# Mutational analysis of a minibinder against Pediococcus lactoylglutathione lyase

The target was a *Pediococcus* lactoylglutathione lyase, or possibly one domain of that protein. The site comprised two helical segments and their neighboring loops, where aromatic side chains lay among charged ones.

Target sequence: MNIREIDHITLTVSDIARSERFYHEVFDMPILTNAPFAGVRAGKQRIYFVTPDQQPQFAPAQATTGSIALSVVAKNPMEEIVNHLKSYFIEIIDDPKTRQGTHGDVQSLLIKDPDGNLIEIANY

The starting design was a helical minibinder of 69 residues: SSSPELKKLDARLDALKARAAKISPAIFRMLKKMIIMSTTEELTKAADKMEKMSDAEIEQYLKDWIKSQ

Predicted starting complex, target first:
């Protein structure tokens, strides 16, 4: 078997429309159309949103809100990322610093989404 | 795709954004935070309240909401 990439991930969220607004406005991720689930496009991947009480037939063992940590790569310089977050009054819970990313050293910061999922925003 | 009810709420929020922007850039940013952090039910209740408020009352309401977060 030869896995090339992650195709999509599914987040359990308390309110799908809220997650769509957050990910679209904060990360500039287009809202999906013609997809099996609500969600956004994250580059070449999809992020689907489902609620705890409306899980698909096959679901993770613990479909709970706030249980995910993920990292996204932005093309924007870190100063633009910080200014954008400030324009939404989003708390930066860990300030920009050098971290080890998948492709080497990266400048990144941490925030939380509305469900309390941990989001790293990285700029290589 | 969004429901007709969500589309009606989006239009109401767009109008409130225009009012907030006329008050100040800071009040506009506070409303933007409320829109991305609140559930649909919370936003509907907030829109119901703000549509009955003066601009001064909206400014104070959003400042209070930010402090409660």
């Amino acid at each position: 078997m030869n896995i090339r990439e992650i195709d999509h991930i599914t987040l359990t969220v308390s309110d799908i429309a809220r997650s769509e607004r957050f990910y679209h406005e904060v990360f500039d991720m287009p809202i999906l159309t013609n997809a099996p689930f609500a969600g956004v496009r994250a580059g070449k991947q999809r992020i689907y949103f489902v609620t705890p009480d409306q899980q698909p037939q096959f679901a993770p063992a613990q479909a709970t809100t706030g249980s995910i940590a993920l990292s996204v790569v932005a093309k924007n310089p870190m100063e633009e990322i910080v200014n954008h977050l400030k324009s939404y009054f989003i708390e930066i819970i860990d300030d920009p610093k050098t971290r080890q990313g998948t492709h080497g050293d990266v400048q990144s910061l941490l925030i939380k989404d509305p469900d309390g999922n941990l989001i790293e925003i990285a700029n290589y | 795709s969004s429901s007709p009810e969500l589309k009606k709420l989006d239009a109401r929020l767009d109008a409130l954004k225009a009012r907030a922007a006329k008050i100040s850039p800071a009040i506009f940013r506070m409303l933007k935070k409320m829109i991305i952090m609140s559930t649909t039910e919370e936003l509907t209740k907030a829109a119901d309240k703000m549509e009955k408020m003066s601009d001064a009352e909206i400014e104070q309401y959003l400042k209070d909401w930010i402090k409660s977060q």

The binder's second helix formed most of the starting interface. Its Arg29, Met30, Lys32 and Lys33 lay along target Ser87, Tyr88 and Phe89, while its Ile36 and Met37 met the surface around target Phe22. The binder's backbone at Ile35 and Ser38 hydrogen-bonded to target Arg21, its Thr39 and Thr40 engaged target Asp15, and its Leu6 touched target Ala17.

Each mutant was made from, and compared with, the best design up to that point, called the working design. All structures were computer models, and effects on binding were estimated from them rather than measured.

## 1. I36Q

Binder Ile36, in the second helix, rested against target Arg21, Phe22, Glu25, Tyr88 and Ile90. When it was replaced with glutamine, computed binding went down sharply. The mutant could not be placed reliably on the target, so its contacts were unknown. A polar amide was probably a poor substitute for a hydrocarbon side chain in this partly aromatic pocket.

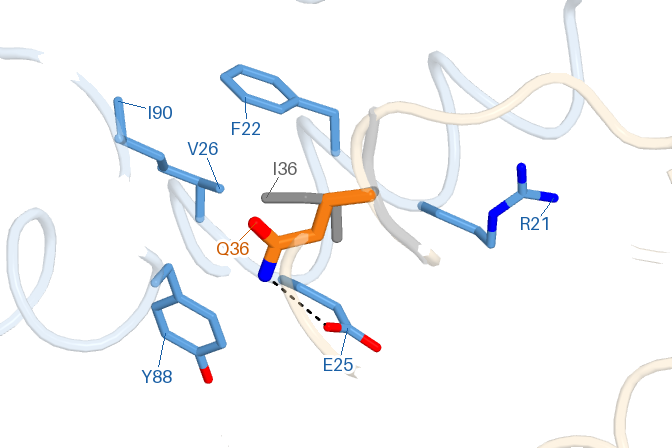
I36Q with target Arg21, Phe22, Glu25, Val26, Tyr88 and Ile90, showing the old side chain in gray, the new one in orange and target residues in blue. In every panel, a dashed line is a polar contact in that particular model; the text follows the consensus of the predictions, so the two can differ.

## 2. I27V

This mutation shortened binder Ile27, a second-helix residue with no consistent contact with the target. Predicted affinity was essentially unchanged, and the mutation was not kept. Valine did not engage the target either. Elsewhere, the hydrogen bond from the backbone of binder Met37 to target Arg18 disappeared at no apparent cost.

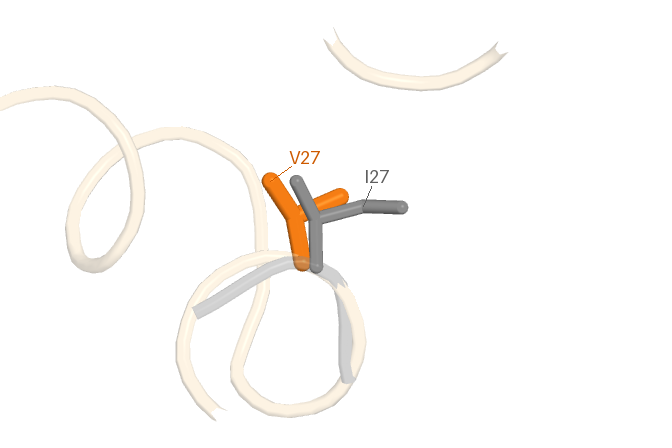
I27V on the binder, with no target residue near enough to be drawn.

## 3. M37Q

Glutamine replaced binder Met37, which ended the second helix, touched target Phe22 and Pro114, and bonded through its backbone to target Arg18. The predicted effect was neutral, so the starting sequence remained the working design.

Gln37 retained only the backbone bond, and binder Thr39 lost contact with target Asp15. Gains elsewhere may have compensated: binder Lys17 formed a salt bridge with target Glu25, and binder Lys32 and Ile36 reached target Ser87 and Val26, respectively.

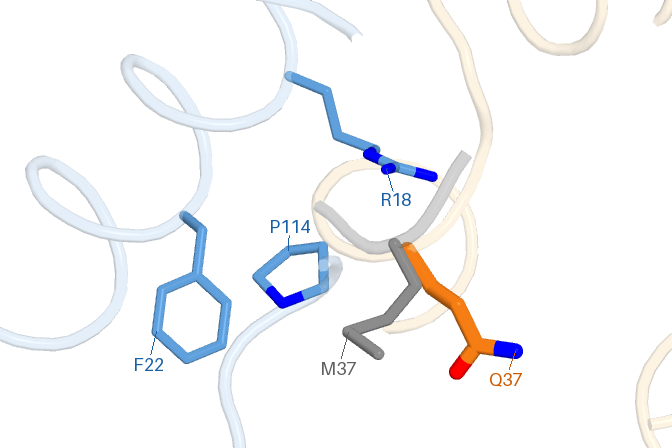
M37Q beside target Arg18, Phe22 and Pro114.

## 4. A26K/R29M

Both mutations fell in the binder's second helix, where Ala26 only grazed target Phe89 and Arg29 lay against target Ser87 and Phe89. Predicted affinity increased, and the double mutant became the working design.

Binder Lys26 now rested on target Phe89, and binder Met29 on target Ser87 and Tyr88, while the backbone bond to target Arg18 was lost. Lysine's long hydrocarbon stem can reach a ring that alanine cannot cover, and methionine offers a flexible nonpolar surface. Together they probably covered the aromatic patch better, although this mutant did not separate their contributions.

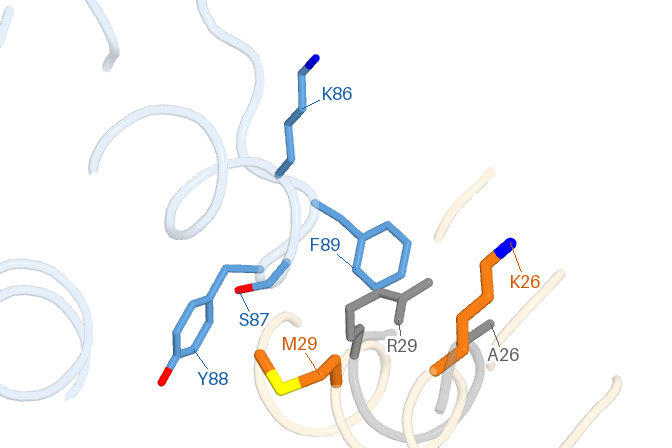
A26K/R29M with target Lys86, Ser87, Tyr88 and Phe89.

## 5. S38W/T40K

Binder Ser38, in the loop after the second helix, bonded through its backbone to target Arg21. Binder Thr40, at the start of the third helix, hydrogen-bonded to target Asp15 through both backbone and side chain. With tryptophan and lysine in their places, the predicted effect was strongly negative.

Trp38 preserved its backbone bond, and the bond to target Arg18 returned, but Lys40 only brushed target Asp15 and Arg21. Lysine formed no salt bridge despite its complementary charge, suggesting that the aspartate was better served by a short, well-placed hydroxyl. The bulk of tryptophan may also have contributed.

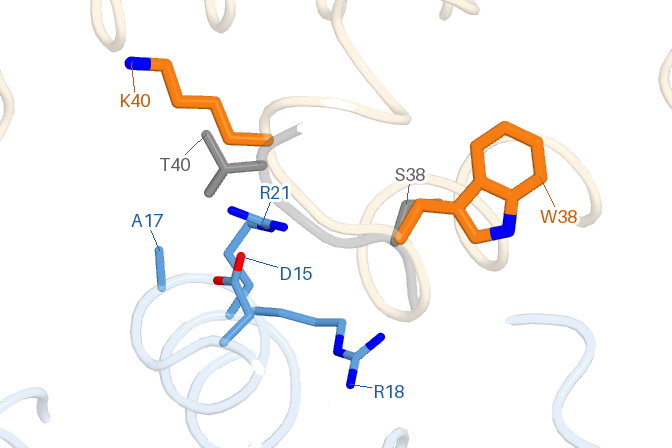
S38W/T40K near target Asp15, Ala17, Arg18 and Arg21.

## 6. I36L

In the working design, binder Ile36 contacted target Arg21, Phe22, Glu25 and Tyr88. Exchanging it for its isomer leucine greatly decreased predicted affinity. Leucine touched the same residues, and binder Met37 regained its backbone bond to target Arg18, so the contacts did not explain the loss. One possibility was that the pocket suited isoleucine's shape, which branches closer to the backbone.

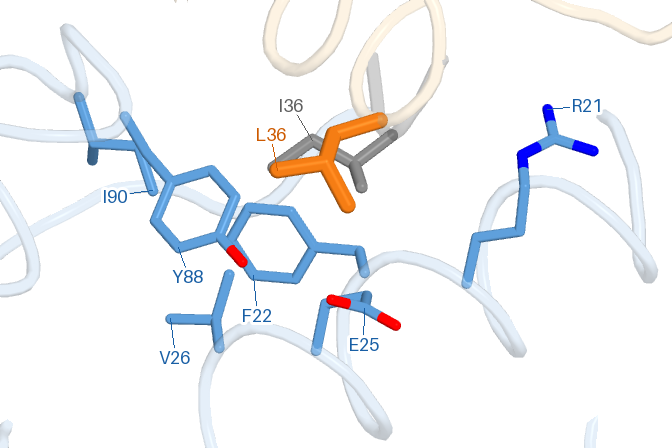
I36L among target Arg21, Phe22, Glu25, Val26, Tyr88 and Ile90.

## 7. M29F

Binder Met29, which lay against target Ser87 and Tyr88, was changed to phenylalanine. Computed binding stayed about level, and methionine was retained. The ring met the same target residues, suggesting that this position could accommodate nonpolar side chains of different shapes.

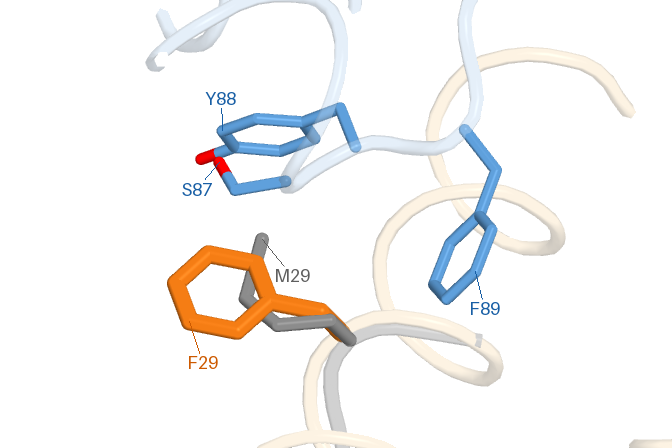
M29F beside target Ser87, Tyr88 and Phe89.

## 8. K33W

Tryptophan replaced binder Lys33, a second-helix residue that touched target Tyr88 and Phe89 and hydrogen-bonded to the latter's backbone. Computed binding went down by a large margin.

Trp33 still touched both residues, but its hydrogen bond moved to the backbone of target Tyr88, and Ile66 in the binder's fourth helix lost contact with target Phe89. The rigid indole may have crowded this part of the interface, outweighing any benefit of placing aromatic rings together.

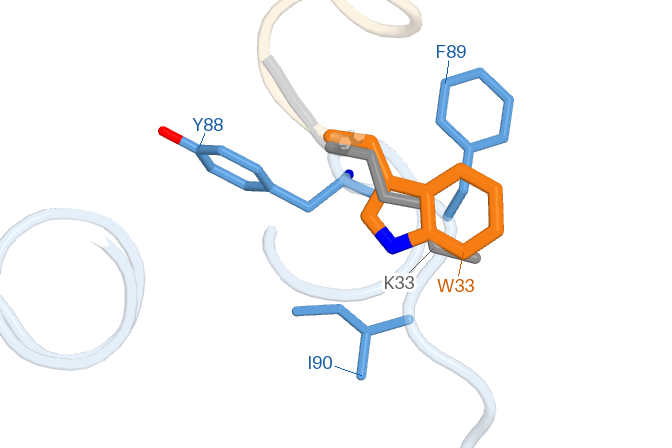
K33W with target Tyr88, Phe89 and Ile90.

## 9. S1L/L43F

Ser1, at the binder's N-terminus, made only marginal contact with target Glu20, as did Leu43, in its third helix, with target Arg21. Changing them to leucine and phenylalanine decreased predicted affinity.

The new residues remained peripheral, with Leu1 near target Thr33 and Phe43 near target Arg21. Elsewhere, binder Lys17 gained a salt bridge to target Glu25, and binder Lys32 gained packing and a hydrogen bond with target Ser87. However, binder Lys33 lost its bond to the target Phe89 backbone, and binder Met37 and Thr39 parted from target Phe22 and Asp15, respectively. This suggested an unfavorable shift in the pose that could not be assigned to either mutation alone.

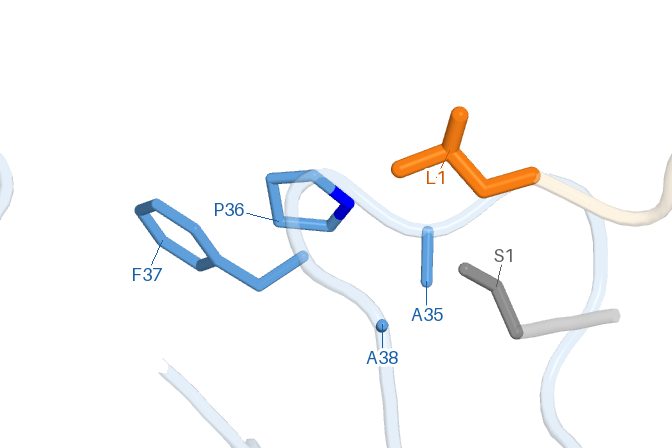
S1L, with the old binder superimposed on the new pose, near target Ala35, Pro36, Phe37 and Ala38.

## 10. M30Y/I36E

This mutant altered binder Met30, which rested on target Phe89, and binder Ile36, which sat among target Arg21, Phe22, Glu25 and Tyr88. The predicted effect was large and negative, and no dependable model of the complex emerged. Glutamate would have brought a negative charge into a partly nonpolar pocket beside target Glu25. That was a plausible cause, although a cost from Tyr30 could not be excluded.

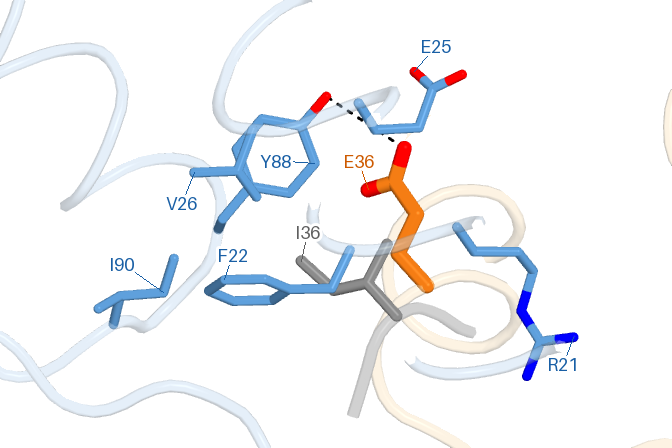
I36E with target Arg21, Phe22, Glu25, Val26, Tyr88 and Ile90.

## 11. M30L/I36L

Leucine replaced both binder Met30, next to target Phe89, and binder Ile36, in the pocket by target Phe22 and Tyr88. Predicted affinity decreased steeply.

Leu30 kept the contact with target Phe89, while Leu36 touched target Phe22, Glu25 and Tyr88 but no longer Arg21. The backbone bond to target Arg18 reappeared. Because I36L alone had caused a large predicted loss, it could account for this one, leaving the effect of M30L unresolved.

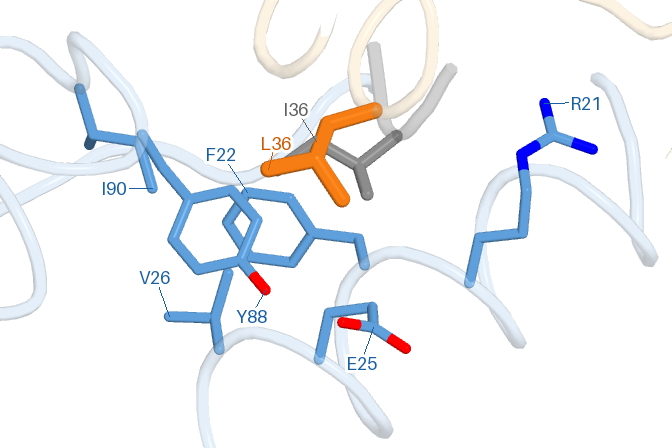
I36L in the double mutant, surrounded by target Arg21, Phe22, Glu25, Val26, Tyr88 and Ile90.

## 12. I36Q

Glutamine again replaced binder Ile36, now in the A26K/R29M background, where the isoleucine contacted target Arg21, Phe22, Glu25 and Tyr88. Computed binding went far down, and the binder's position on the target was again uncertain. The mutations earlier in the helix apparently could not make up for a polar residue in this pocket.

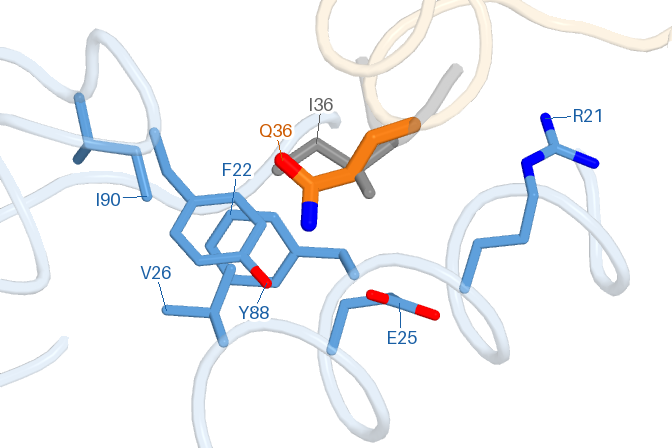
I36Q amid target Arg21, Phe22, Glu25, Val26, Tyr88 and Ile90.

## 13. S38D

Binder Ser38, the loop residue whose backbone bonded to target Arg21, was changed to aspartate. There was little change in predicted affinity, and serine stayed. Asp38 made the same bond, and binder Met37 recovered its backbone bond to target Arg18. The carboxylate formed no salt bridge with either arginine, consistent with a position that acted mainly through its backbone.

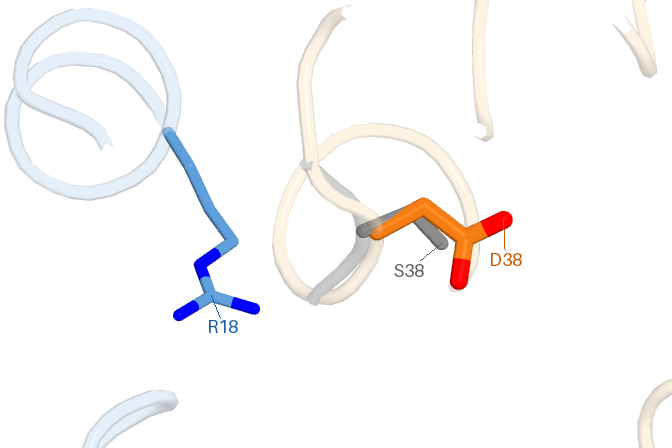
S38D next to target Arg18.

## 14. K33N

Asparagine replaced binder Lys33, which lay along target Tyr88 and Phe89 and bonded to the Phe89 backbone. Computed binding went up, and K33N joined A26K/R29M in the working design.

Asn33 hydrogen-bonded to the backbones of both target Tyr88 and Phe89, and still packed against Phe89. A compact amide can both donate and accept hydrogen bonds, which probably suited this stretch of target backbone better than flexible lysine or bulky tryptophan.

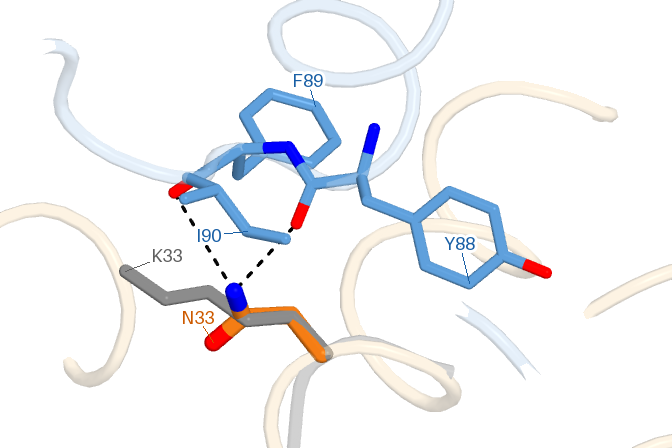
K33N beside target Tyr88, Phe89 and Ile90.

## 15. M29R

Binder Met29, which now touched target Ser87, Tyr88 and Phe89, was returned to the original arginine. The predicted effect was negative. Arg29 hydrogen-bonded to the backbone of target Ser87 and lay against Ser87 and Phe89, but lost target Tyr88. Nonpolar contact with that tyrosine seemed to be worth more than the added bond, which also suggested that R29M had contributed to the earlier gain from A26K/R29M.

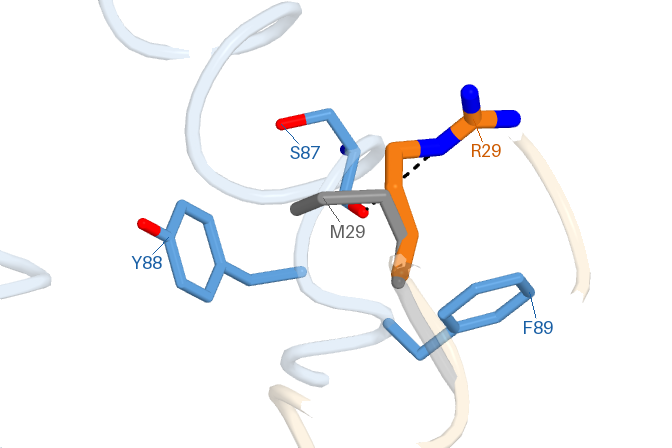
M29R with target Ser87, Tyr88 and Phe89.

## 16. M29Y

The same binder methionine, spanning target Ser87, Tyr88 and Phe89, was next changed to tyrosine. Computed binding held roughly steady, and the working design kept Met29. Tyrosine preserved all of those contacts. As with phenylalanine, a large uncharged side chain that reached target Tyr88 appeared to be sufficient.

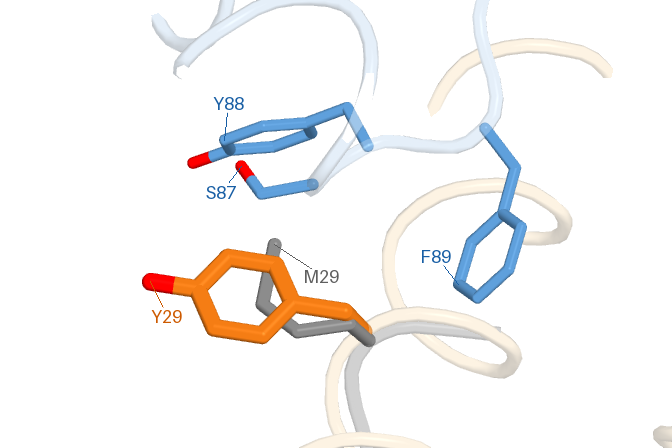
M29Y alongside target Ser87, Tyr88 and Phe89.

## 17. D10Y

Tyrosine replaced Asp10, a residue of the binder's first helix that made no persistent contact with the target. The predicted effect was positive, and the mutation was carried forward.

Tyr10 both packed against target Arg21 and hydrogen-bonded to it. Tyrosine reaches farther than aspartate and offers an arginine a flat ring as well as a hydroxyl. The gain probably came from this added hold on a residue already engaged by the binder's second helix and loop.

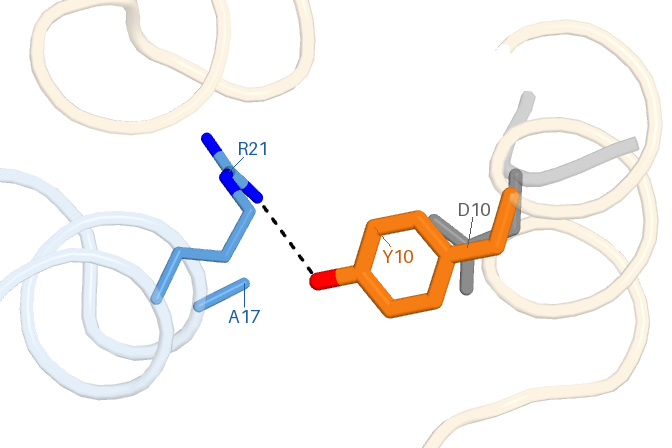
D10Y near target Ala17 and Arg21.

## 18. L6Y

Binder Leu6, a helical turn from Tyr10, rested on target Ala17. With tyrosine in its place, predicted affinity decreased, and leucine was retained. Tyr6 still touched target Ala17, so the contacts offered no clear explanation. The larger, more polar side chain found no hydrogen-bond partner on the target and may have fitted less comfortably.

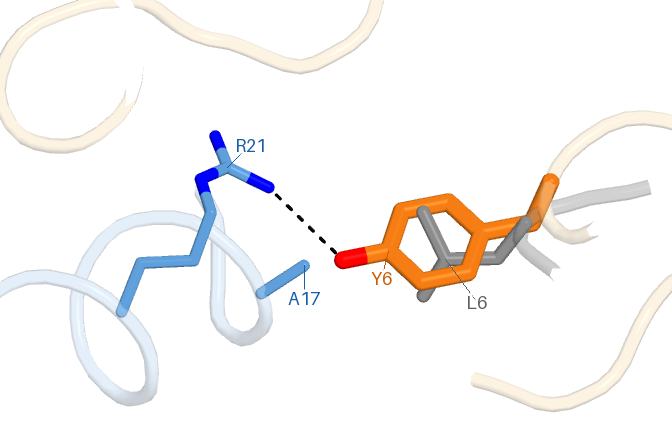
L6Y with target Ala17 and Arg21.

## The final design and the target's predicted preferences

The best design carried D10Y/A26K/R29M/K33N. Its computed binding was far above that of the starting design, and its interface was modelled with confidence.

Final sequence: SSSPELKKLYARLDALKARAAKISPKIFMMLKNMIIMSTTEELTKAADKMEKMSDAEIEQYLKDWIKSQ

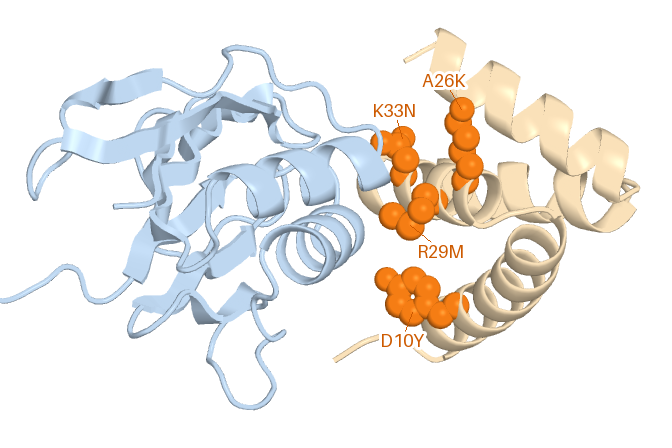
The whole final complex, with the target in pale blue, the binder in pale orange and side chains that differ from the start as orange spheres.

The predictions most consistently favored isoleucine at binder position 36, against target Arg21, Phe22, Glu25 and Tyr88. Along target Ser87 to Phe89, they favored asparagine at binder position 33 to bond with the backbone, and a large uncharged residue at position 29, where methionine, phenylalanine and tyrosine performed alike. Binder Lys26, Met30 and Ile66 also covered target Phe89, and binder Lys32 formed a salt bridge with target Glu25, but none was tested alone.

Around target Arg21, the models favored tyrosine at binder position 10, alongside backbone bonds from binder Ile35 and Ser38. Leucine was preferred to tyrosine at binder position 6. Binder Thr40 appeared worth keeping for its bonds to target Asp15, although that evidence came from a double mutant.

The predictions argued against polar or charged residues at binder position 36, and even against leucine there. They also disfavored tryptophan at position 33, arginine at position 29, and the pairs S38W/T40K and S1L/L43F. Overall, they favored closely fitted nonpolar packing on the target's aromatic residues, supported by well-placed hydrogen bonds to its backbone, Arg21 and Asp15.